# Shaping a minibinder for a yeast phosphodiesterase

A phenylalanine sits beside a tyrosine in a loop of our target, the 2',3'-cyclic-nucleotide 3'-phosphodiesterase of Saccharomyces cerevisiae. Facing it is a helical minibinder of 64 residues.

Target sequence: MAIALWYCPPQGSVAYETLQMLIFSFQTLFPDSPVFEPHVTVTSHLVCNSKDDVNKILTSCVAAIQSIRSHQTAKKGRKGQVSHAVAAPLVSFNGCSVGKQYFKKIVLECNKNKILYGVAQVMREMYVEIDPETRSSRAATWVHEEFHPHVSLLYSDIHPVSQASLRVVQQRIEDALDVQLVPREKRKGSGNADGSNEVQMRWDFDVSSSLSWNIPGTFKVVNCVGPVQEWEVLGRVDV

Starting binder: MTKEEYKELAKELRKELKSDDKAMEAYHYINKFKMNAEEIIEFLKAYGMSSDEIKDILKAVLGR

Predicted complex (target, then binder):
Amino acid sequence: MAIALWYCPPQGSVAYETLQMLIFSFQTLFPDSPVFEPHVTVTSHLVCNSKDDVNKILTSCVAAIQSIRSHQTAKKGRKGQVSHAVAAPLVSFNGCSVGKQYFKKIVLECNKNKILYGVAQVMREMYVEIDPETRSSRAATWVHEEFHPHVSLLYSDIHPVSQASLRVVQQRIEDALDVQLVPREKRKGSGNADGSNEVQMRWDFDVSSSLSWNIPGTFKVVNCVGPVQEWEVLGRVDV
Amino acid sequence: MTKEEYKELAKELRKELKSDDKAMEAYHYINKFKMNAEEIIEFLKAYGMSSDEIKDILKAVLGR
């Protein structure tokens, strides 16, 4: 992971406080687990060797989100009759899952958002895929096949999560997000292809949760080296 | 391992495993269990890596 790009809710916001309290709450259920701040990982393994690189990454995030939003506004092309209806939030949730992977033990699954996917693709192309002949195609393939935006609520080595703990996880998410969790059936014939081996339990929300954030929000460049508690924010920009 | 050695390890693991998720998981366990070179070799074989590939990683990371 080493250098990651995070998109965070604004500190002090309802989204930040709710997600942070869920993370603390699950840490009490799994006390060997670390505490971390709520975030979506936009992309990871960024080439970043200096403070200048951190600043370039953050500047590129701002430019990318502005350019993609401007392109979408121009594409709609309406003669000023578009009152800005509530734009879809960059981060919103449609379900959650519990799985085998340490960094994805409990996750909230994000709705697809074209702006977030566009930013992820641009940042992947610019800072992760270094071969100038293939970087554009590799970034596009990555965003379509591997980018699954999520908010982790727990990092843990425990597997399987006990049925009693699953009920507590379900209840705490339902209460915090004001939703009901509906078990999702695994897709037939795709058990291994979409990572379903890595998933112990998956739920859909009965309704879209109102917990979300858009702009404002914060991009962070994070040095994910060593234990989670030693991870370092190298820089940030509010958008 | 030192902080710089772990940083180099993370970079080499991503390069060889060609999967962000697999590289993150491998890195987590190597760090959690403070694996020595022999333990890293056996662990990374489970990811389908040859002994030569693993030794190249360890040489890049540890200078051996």

Nothing here is tested at the bench: every structure and every change in binding is computed. Each design is compared with the working design, the best so far, and all mutations are in the binder.

## Serine in place of Asp20, aspartate in place of Tyr27, histidine in place of Asn31

Q: What happens when a loop and helix 2 change together?

A: Predicted affinity holds level, so the starting binder stays. Position 20 loses its hydrogen bond to target Ser44 and salt bridge to target Arg124, and the other two let go of target Gly226. The binder shifts and its Tyr6 reaches target Asp157, perhaps compensating.

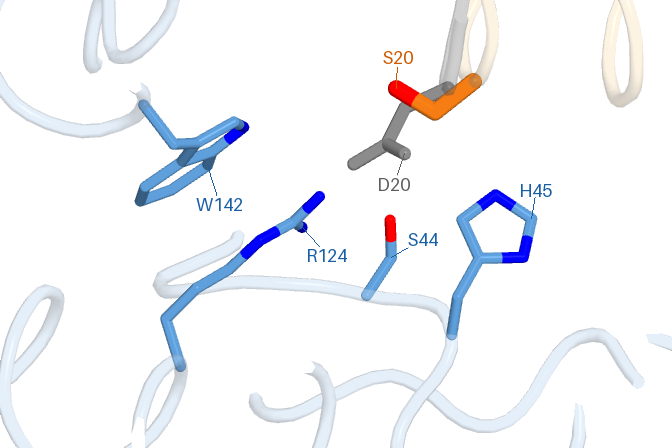
Serine (orange) in place of Asp20 (gray), with target Ser44, His45 and Arg124 (blue). Only one of the repeated predictions is pictured each time, with dashes for its possible hydrogen bonds; a bond that most other predictions lack is treated as absent in the text.

## Tryptophan in place of His28

Q: How does helix 2 fare with a larger ring?

A: Predicted affinity falls sharply. Histidine lies against target Tyr102 and Phe103 and hydrogen-bonds to target Asp157; with tryptophan, the model cannot place the binder reliably. The spot probably suits a compact, polar ring.

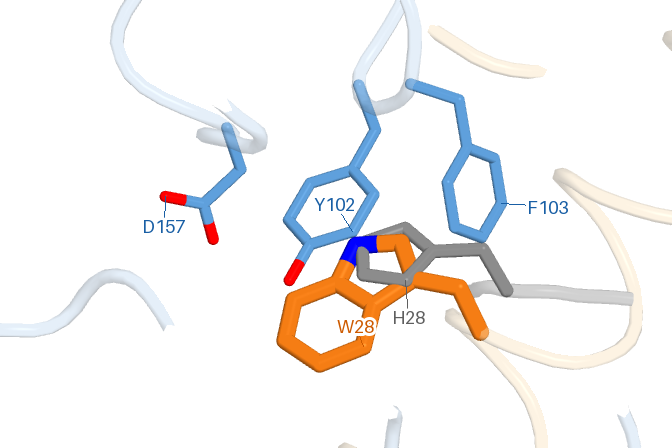
Tryptophan in place of His28, with target Tyr102, Phe103 and Asp157.

## Asparagine in place of Tyr27

Q: What about trading a ring for a small amide?

A: The design is about as likely to bind, by the model. Tyrosine's hydrogen bond to the backbone of target Gly226 dwindles to a glancing contact, suggesting that this bond is dispensable.

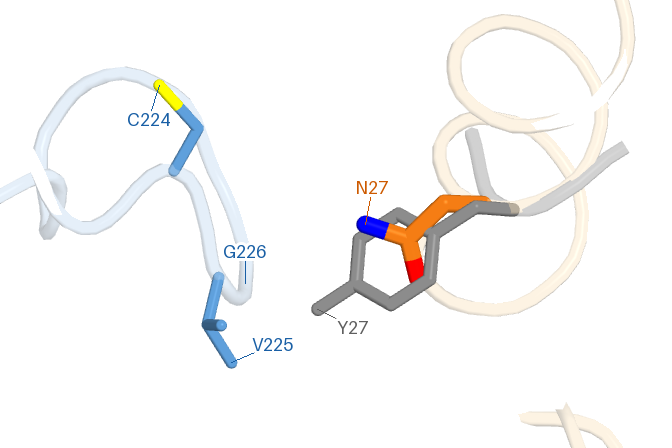
Asparagine in place of Tyr27, with target Cys224, Val225 and Gly226.

## Isoleucine in place of Glu25

Q: What if an acid on helix 2 turns hydrophobic?

A: Predicted affinity rises, and this becomes the working design. Glutamate hydrogen-bonds to the backbone of target Tyr102 and Phe103; isoleucine, in a shifted pose, rests against target Gln101 and Phe103. A nonpolar side chain may be cheaper to bury here than a charge, which must shed water.

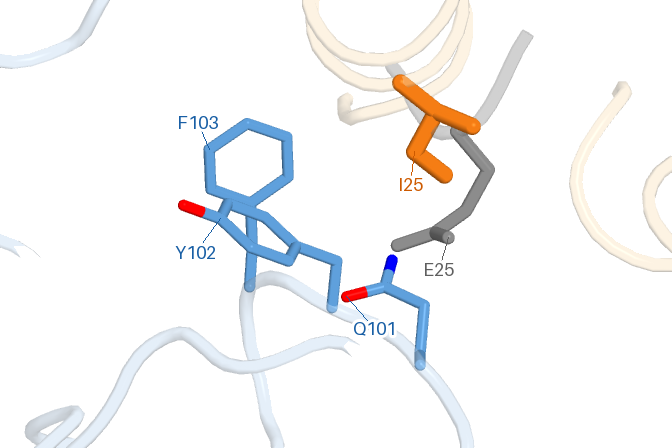
Isoleucine in place of Glu25, with target Gln101, Tyr102 and Phe103.

## Isoleucine in place of Lys22

Q: And if a lysine early in that helix turns hydrophobic?

A: The design is predicted to bind far worse. Either residue only grazes target His45, so local contacts do not explain it, though binder Glu12 does lose a salt bridge to target Lys100.

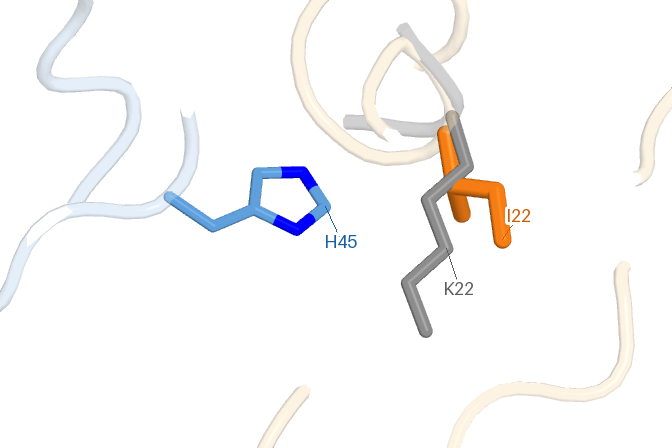
Isoleucine in place of Lys22, with target His45.

## Arginine in place of Lys15, leucine in place of Met24

Q: What comes of conservative mutations in helices 1 and 2?

A: Binding becomes far less likely, by the model, which finds no trustworthy pose. Binder Lys15 only skims the target, whereas Met24 nestles among target Phe103, Cys224 and Trp231. Leucine's shape may fit badly there, but neither mutation is tested alone.

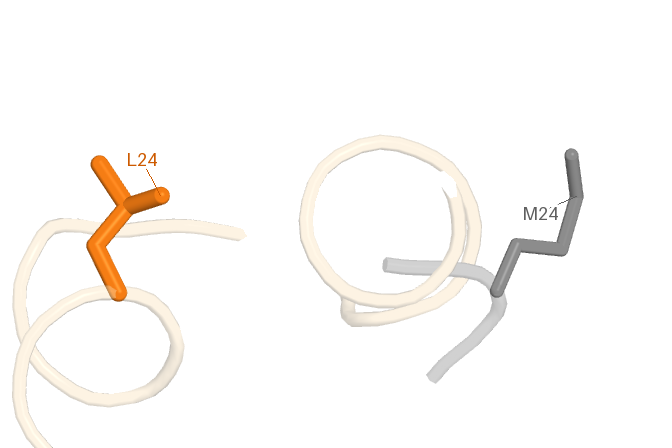
Leucine in place of Met24, with the old binder laid onto the new pose.

## Phenylalanine in place of Tyr27

Q: Does this tyrosine's hydroxyl matter?

A: Predicted affinity hardly moves without it. Both rings lean on target Ala2 and Val225, nonpolar contacts that need no hydroxyl.

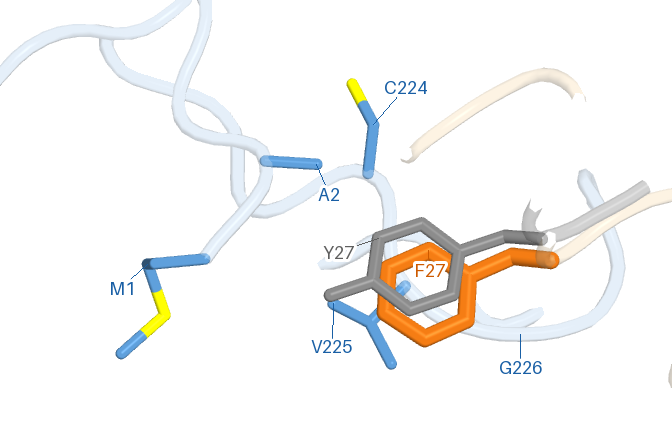
Phenylalanine in place of Tyr27, with target Ala2 and Val225.

## Asparagine in place of Lys18, glutamine in place of Tyr27

Q: How do amides in helices 1 and 2 fare?

A: The pair is predicted to bind worse. Position 18, previously almost free, gains hydrogen bonds with target Asn192 and Glu198, but position 27 loosens its hold on target Ala2 and Val225. Since earlier designs tolerate losing that ring, the cause remains uncertain.

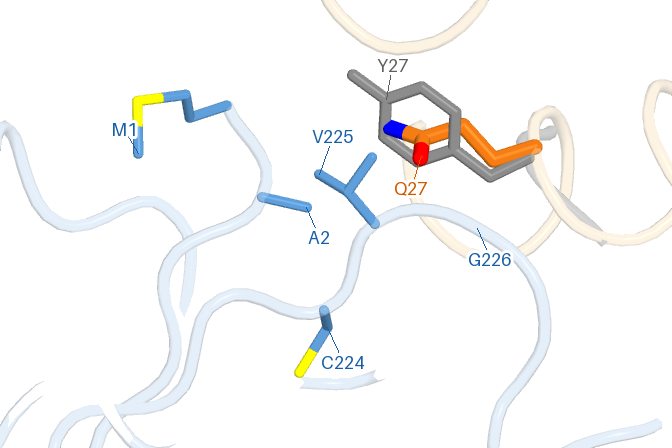
Glutamine in place of Tyr27, with target Ala2 and Val225.

## Glutamine in place of Met24

Q: What does a polar side chain of similar length do here?

A: Predicted affinity stays about the same. Glutamine keeps methionine's contacts with target Phe103 and Cys224, though not Trp231, so shape may count for more than strict hydrophobicity.

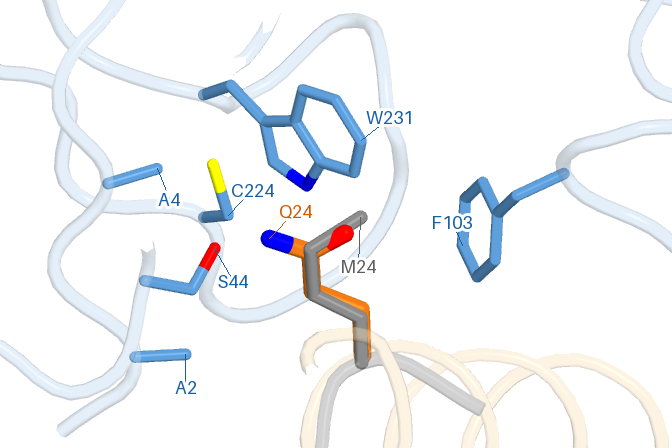
Glutamine in place of Met24, with target Phe103, Cys224 and Trp231.

## Aspartate in place of Ser19

Q: What if the loop after helix 1 gains an acid?

A: Predicted affinity falls. A faint contact with target His45 becomes a hydrogen bond from the binder's backbone, while helix 1 rearranges its contacts around target Lys100 and Gln101. Extra charge beside binder Asp20 and Asp21 may unsettle the loop.

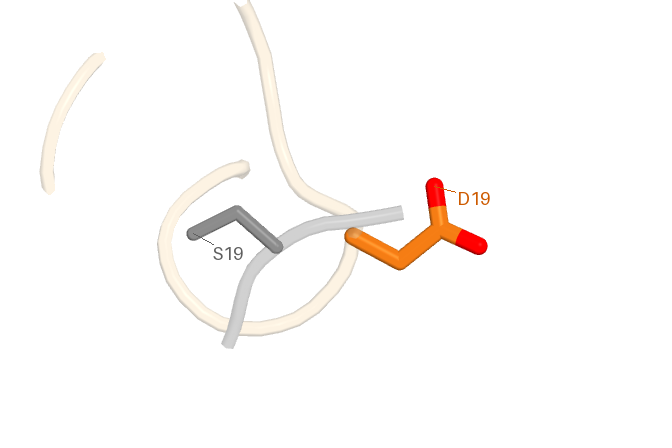
Aspartate in place of Ser19 in the binder.

## Isoleucine in place of Ala23, threonine in place of Ile25

Q: Suppose one side chain on helix 2 grows while another shrinks?

A: The result is predicted to bind better and becomes the working design. Where alanine merely brushes target His45, isoleucine presses against both it and target Ala2. Threonine largely withdraws from target Gln101 and Phe103. The new packing plausibly outweighs that loss, but the mutations are not separated.

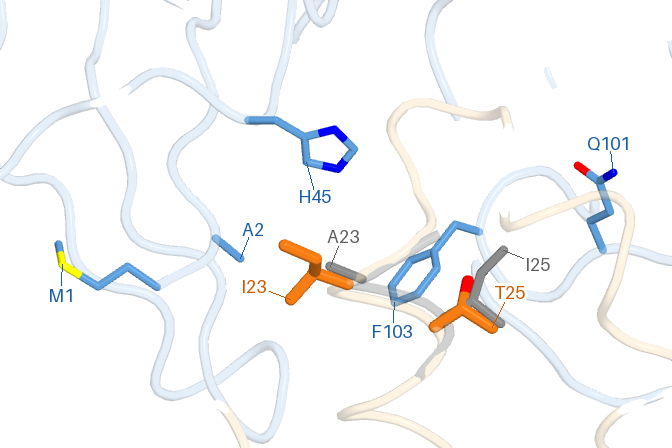
Isoleucine in place of Ala23 and threonine in place of Ile25, with target Ala2, His45, Gln101 and Phe103.

## Glutamine in place of Met24, beside Ile23

Q: Does this mutation behave differently with new neighbors?

A: Again, predicted affinity is essentially unchanged. Glutamine now matches methionine's contacts with target Phe103, Cys224 and Trp231. Methionine stays.

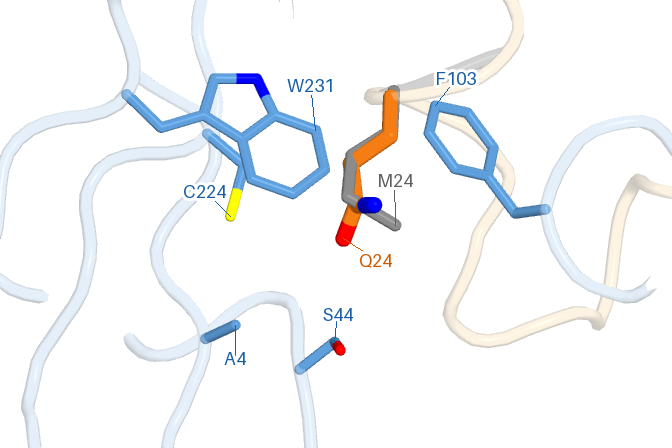
Glutamine in place of Met24, with target Phe103, Cys224 and Trp231.

## Alanine in place of Tyr29

Q: What follows from trimming this helix 2 ring to a methyl?

A: The design is predicted to bind about equally well. Tyrosine's packing and hydrogen bond with target Asp157 vanish, but the binder repositions and its Leu13 meets target Lys100, possibly offsetting the loss.

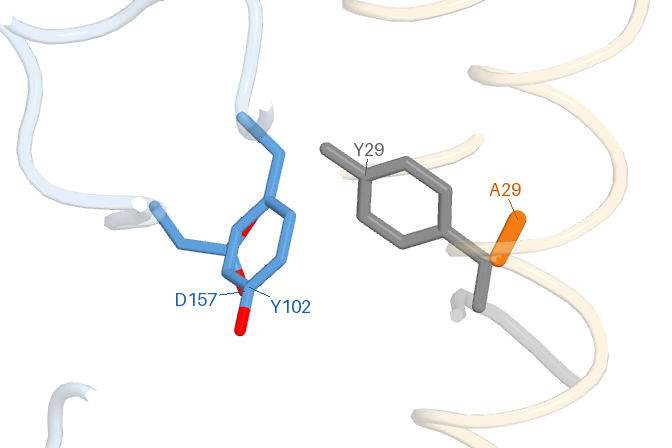
Alanine in place of Tyr29, with target Tyr102 and Asp157.

## Glutamate in place of Asp56

Q: What does a longer acid on helix 4 do?

A: It leaves predicted affinity roughly where it is. Neither side chain makes lasting contact with the target in this design.

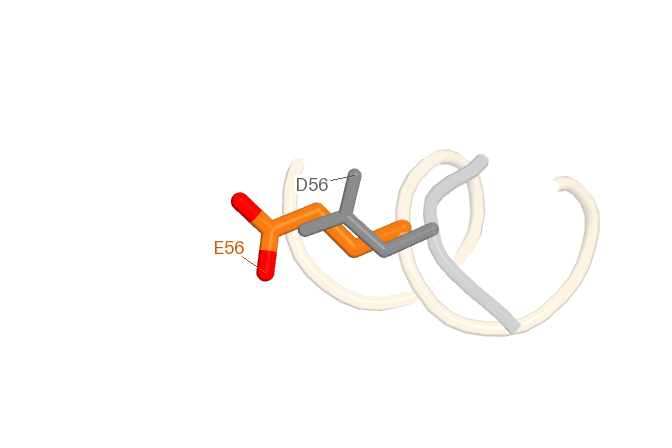
Glutamate in place of Asp56 in the binder.

## Glycine in place of Ala10, isoleucine in place of Met24, glutamate in place of Asp56

Q: What if that acid comes with mutations in helices 1 and 2?

A: Predicted affinity rises slightly, and all three enter the working design. Position 10 stays off the interface, isoleucine takes over methionine's contacts with target Phe103, Cys224 and Trp231, and glutamate now hydrogen-bonds to the backbone of target Met1. Glutamate alone is neutral, and no single mutation can claim the gain.

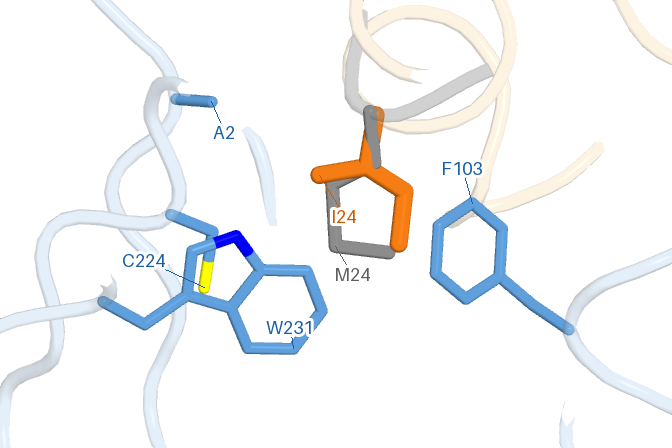
Isoleucine in place of Met24, with target Phe103, Cys224 and Trp231.

## Serine in place of Asn31

Q: How about a smaller polar residue late in helix 2?

A: By the model, binding is about as likely as before. Serine settles against target Pro227, which asparagine only skims, but this contact seems to add little.

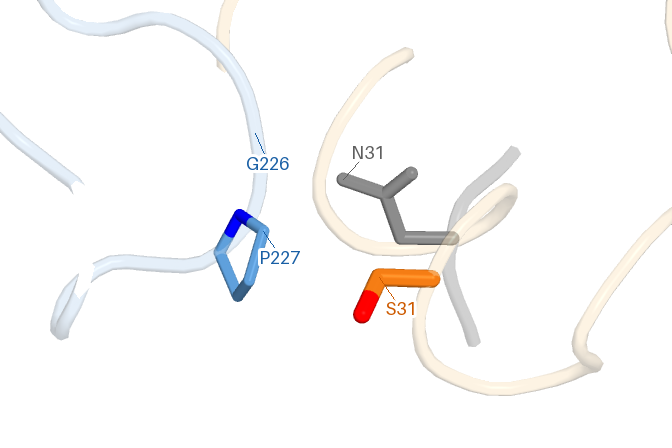
Serine in place of Asn31, with target Gly226 and Pro227.

## Histidine in place of Glu16, phenylalanine in place of Ile23

Q: What do new rings in helices 1 and 2 bring?

A: This design is less likely to bind, by the model. Histidine keeps the contact with target Gln101 and adds a hydrogen bond to target Glu198. Phenylalanine retains target His45 but loses target Ala2, and binder Asp20 slips from target Ser44. The phenyl ring may be too bulky, although either mutation could be responsible.

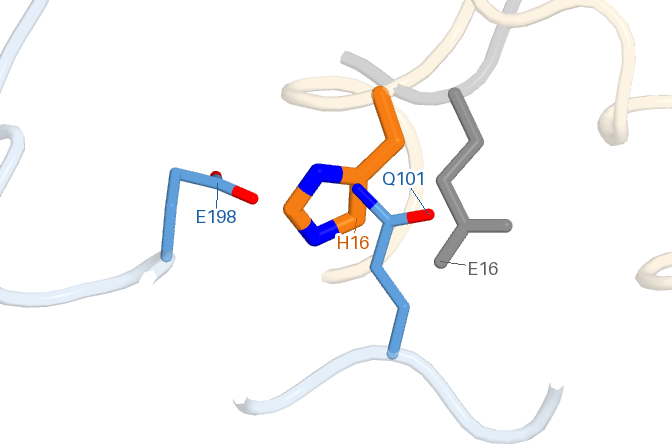
Histidine in place of Glu16, with target Gln101 and Glu198.

## Phenylalanine in place of Met49

Q: And a ring in a later loop?

A: Predicted affinity is little changed. Neither residue holds on to the target, and the contacts traded elsewhere apparently balance out.

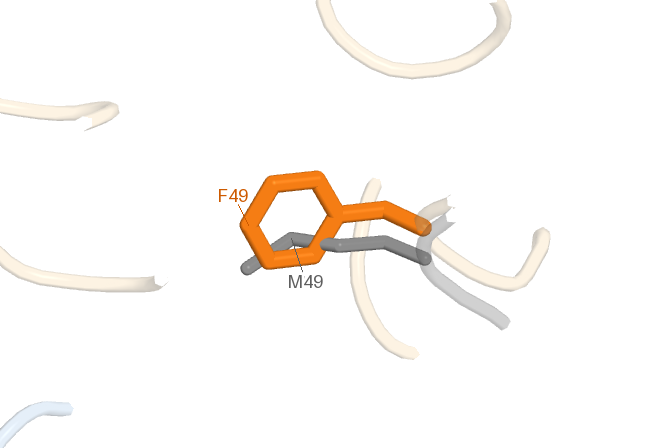
Phenylalanine in place of Met49 in the binder.

## Leucine in place of Glu16, phenylalanine in place of Tyr27

Q: What if helices 1 and 2 both become less polar?

A: The design is predicted to bind much as before and is not carried forward. Leucine lies against target Gln101 as glutamate does. Phenylalanine keeps target Val225 and picks up target Ala2 while binder Ile23 loses it, perhaps an even exchange.

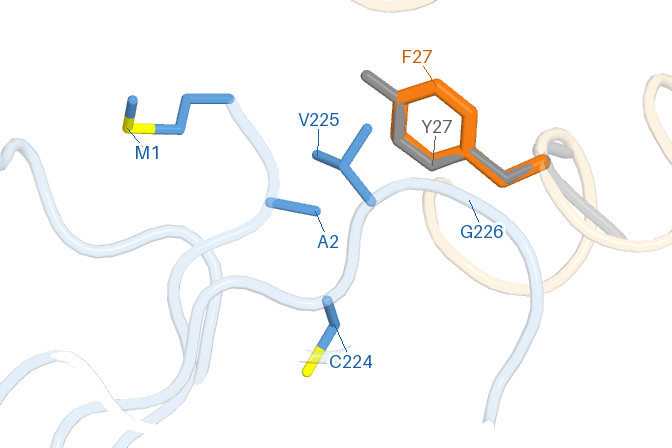
Phenylalanine in place of Tyr27, with target Ala2 and Val225.

## What this target wants

The best design overall carries Gly10, Ile23, Ile24, Thr25 and Glu56. It is predicted to bind far better than the start, with a confidently modelled interface.

Final binder: MTKEEYKELGKELRKELKSDDKIITAYHYINKFKMNAEEIIEFLKAYGMSSDEIKEILKAVLGR

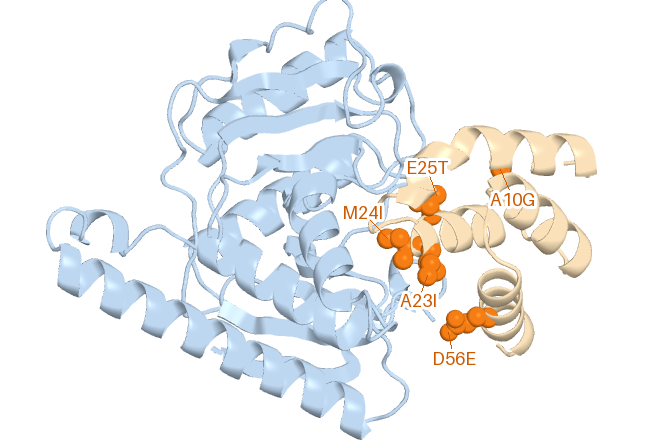
The final complex, target pale blue and binder pale orange, with side chains that differ from the start as orange spheres.

The predictions favor an interface built on binder helix 2, with medium-sized side chains at its center. Binder Ile23 spans target Ala2 and His45, while position 24 fits among target Phe103, Cys224 and Trp231 as isoleucine, methionine or glutamine. Position 25 does better uncharged, and position 28 favors histidine over tryptophan for reaching target Tyr102, Phe103 and Asp157.

Complementary charges surround this center: binder Lys15, Asp20, Asp21, Lys32 and Arg64 pair with target Glu198, Arg124, Lys104, Asp157 and Glu230, respectively, though none is shown to be essential. Binder positions 27, 29 and 31 touch the target yet often tolerate change.

In the binder, the predictions argue against tryptophan at 28, isoleucine at 22 and aspartate at 19. They also disfavor three pairs whose members are never tested alone: Arg15 with Leu24, Asn18 with Gln27, and His16 with Phe23. Several of these designs gain hydrogen bonds and still lose predicted affinity, so the model appears to favor a snug fit along helix 2 over extra polar contacts at the rim.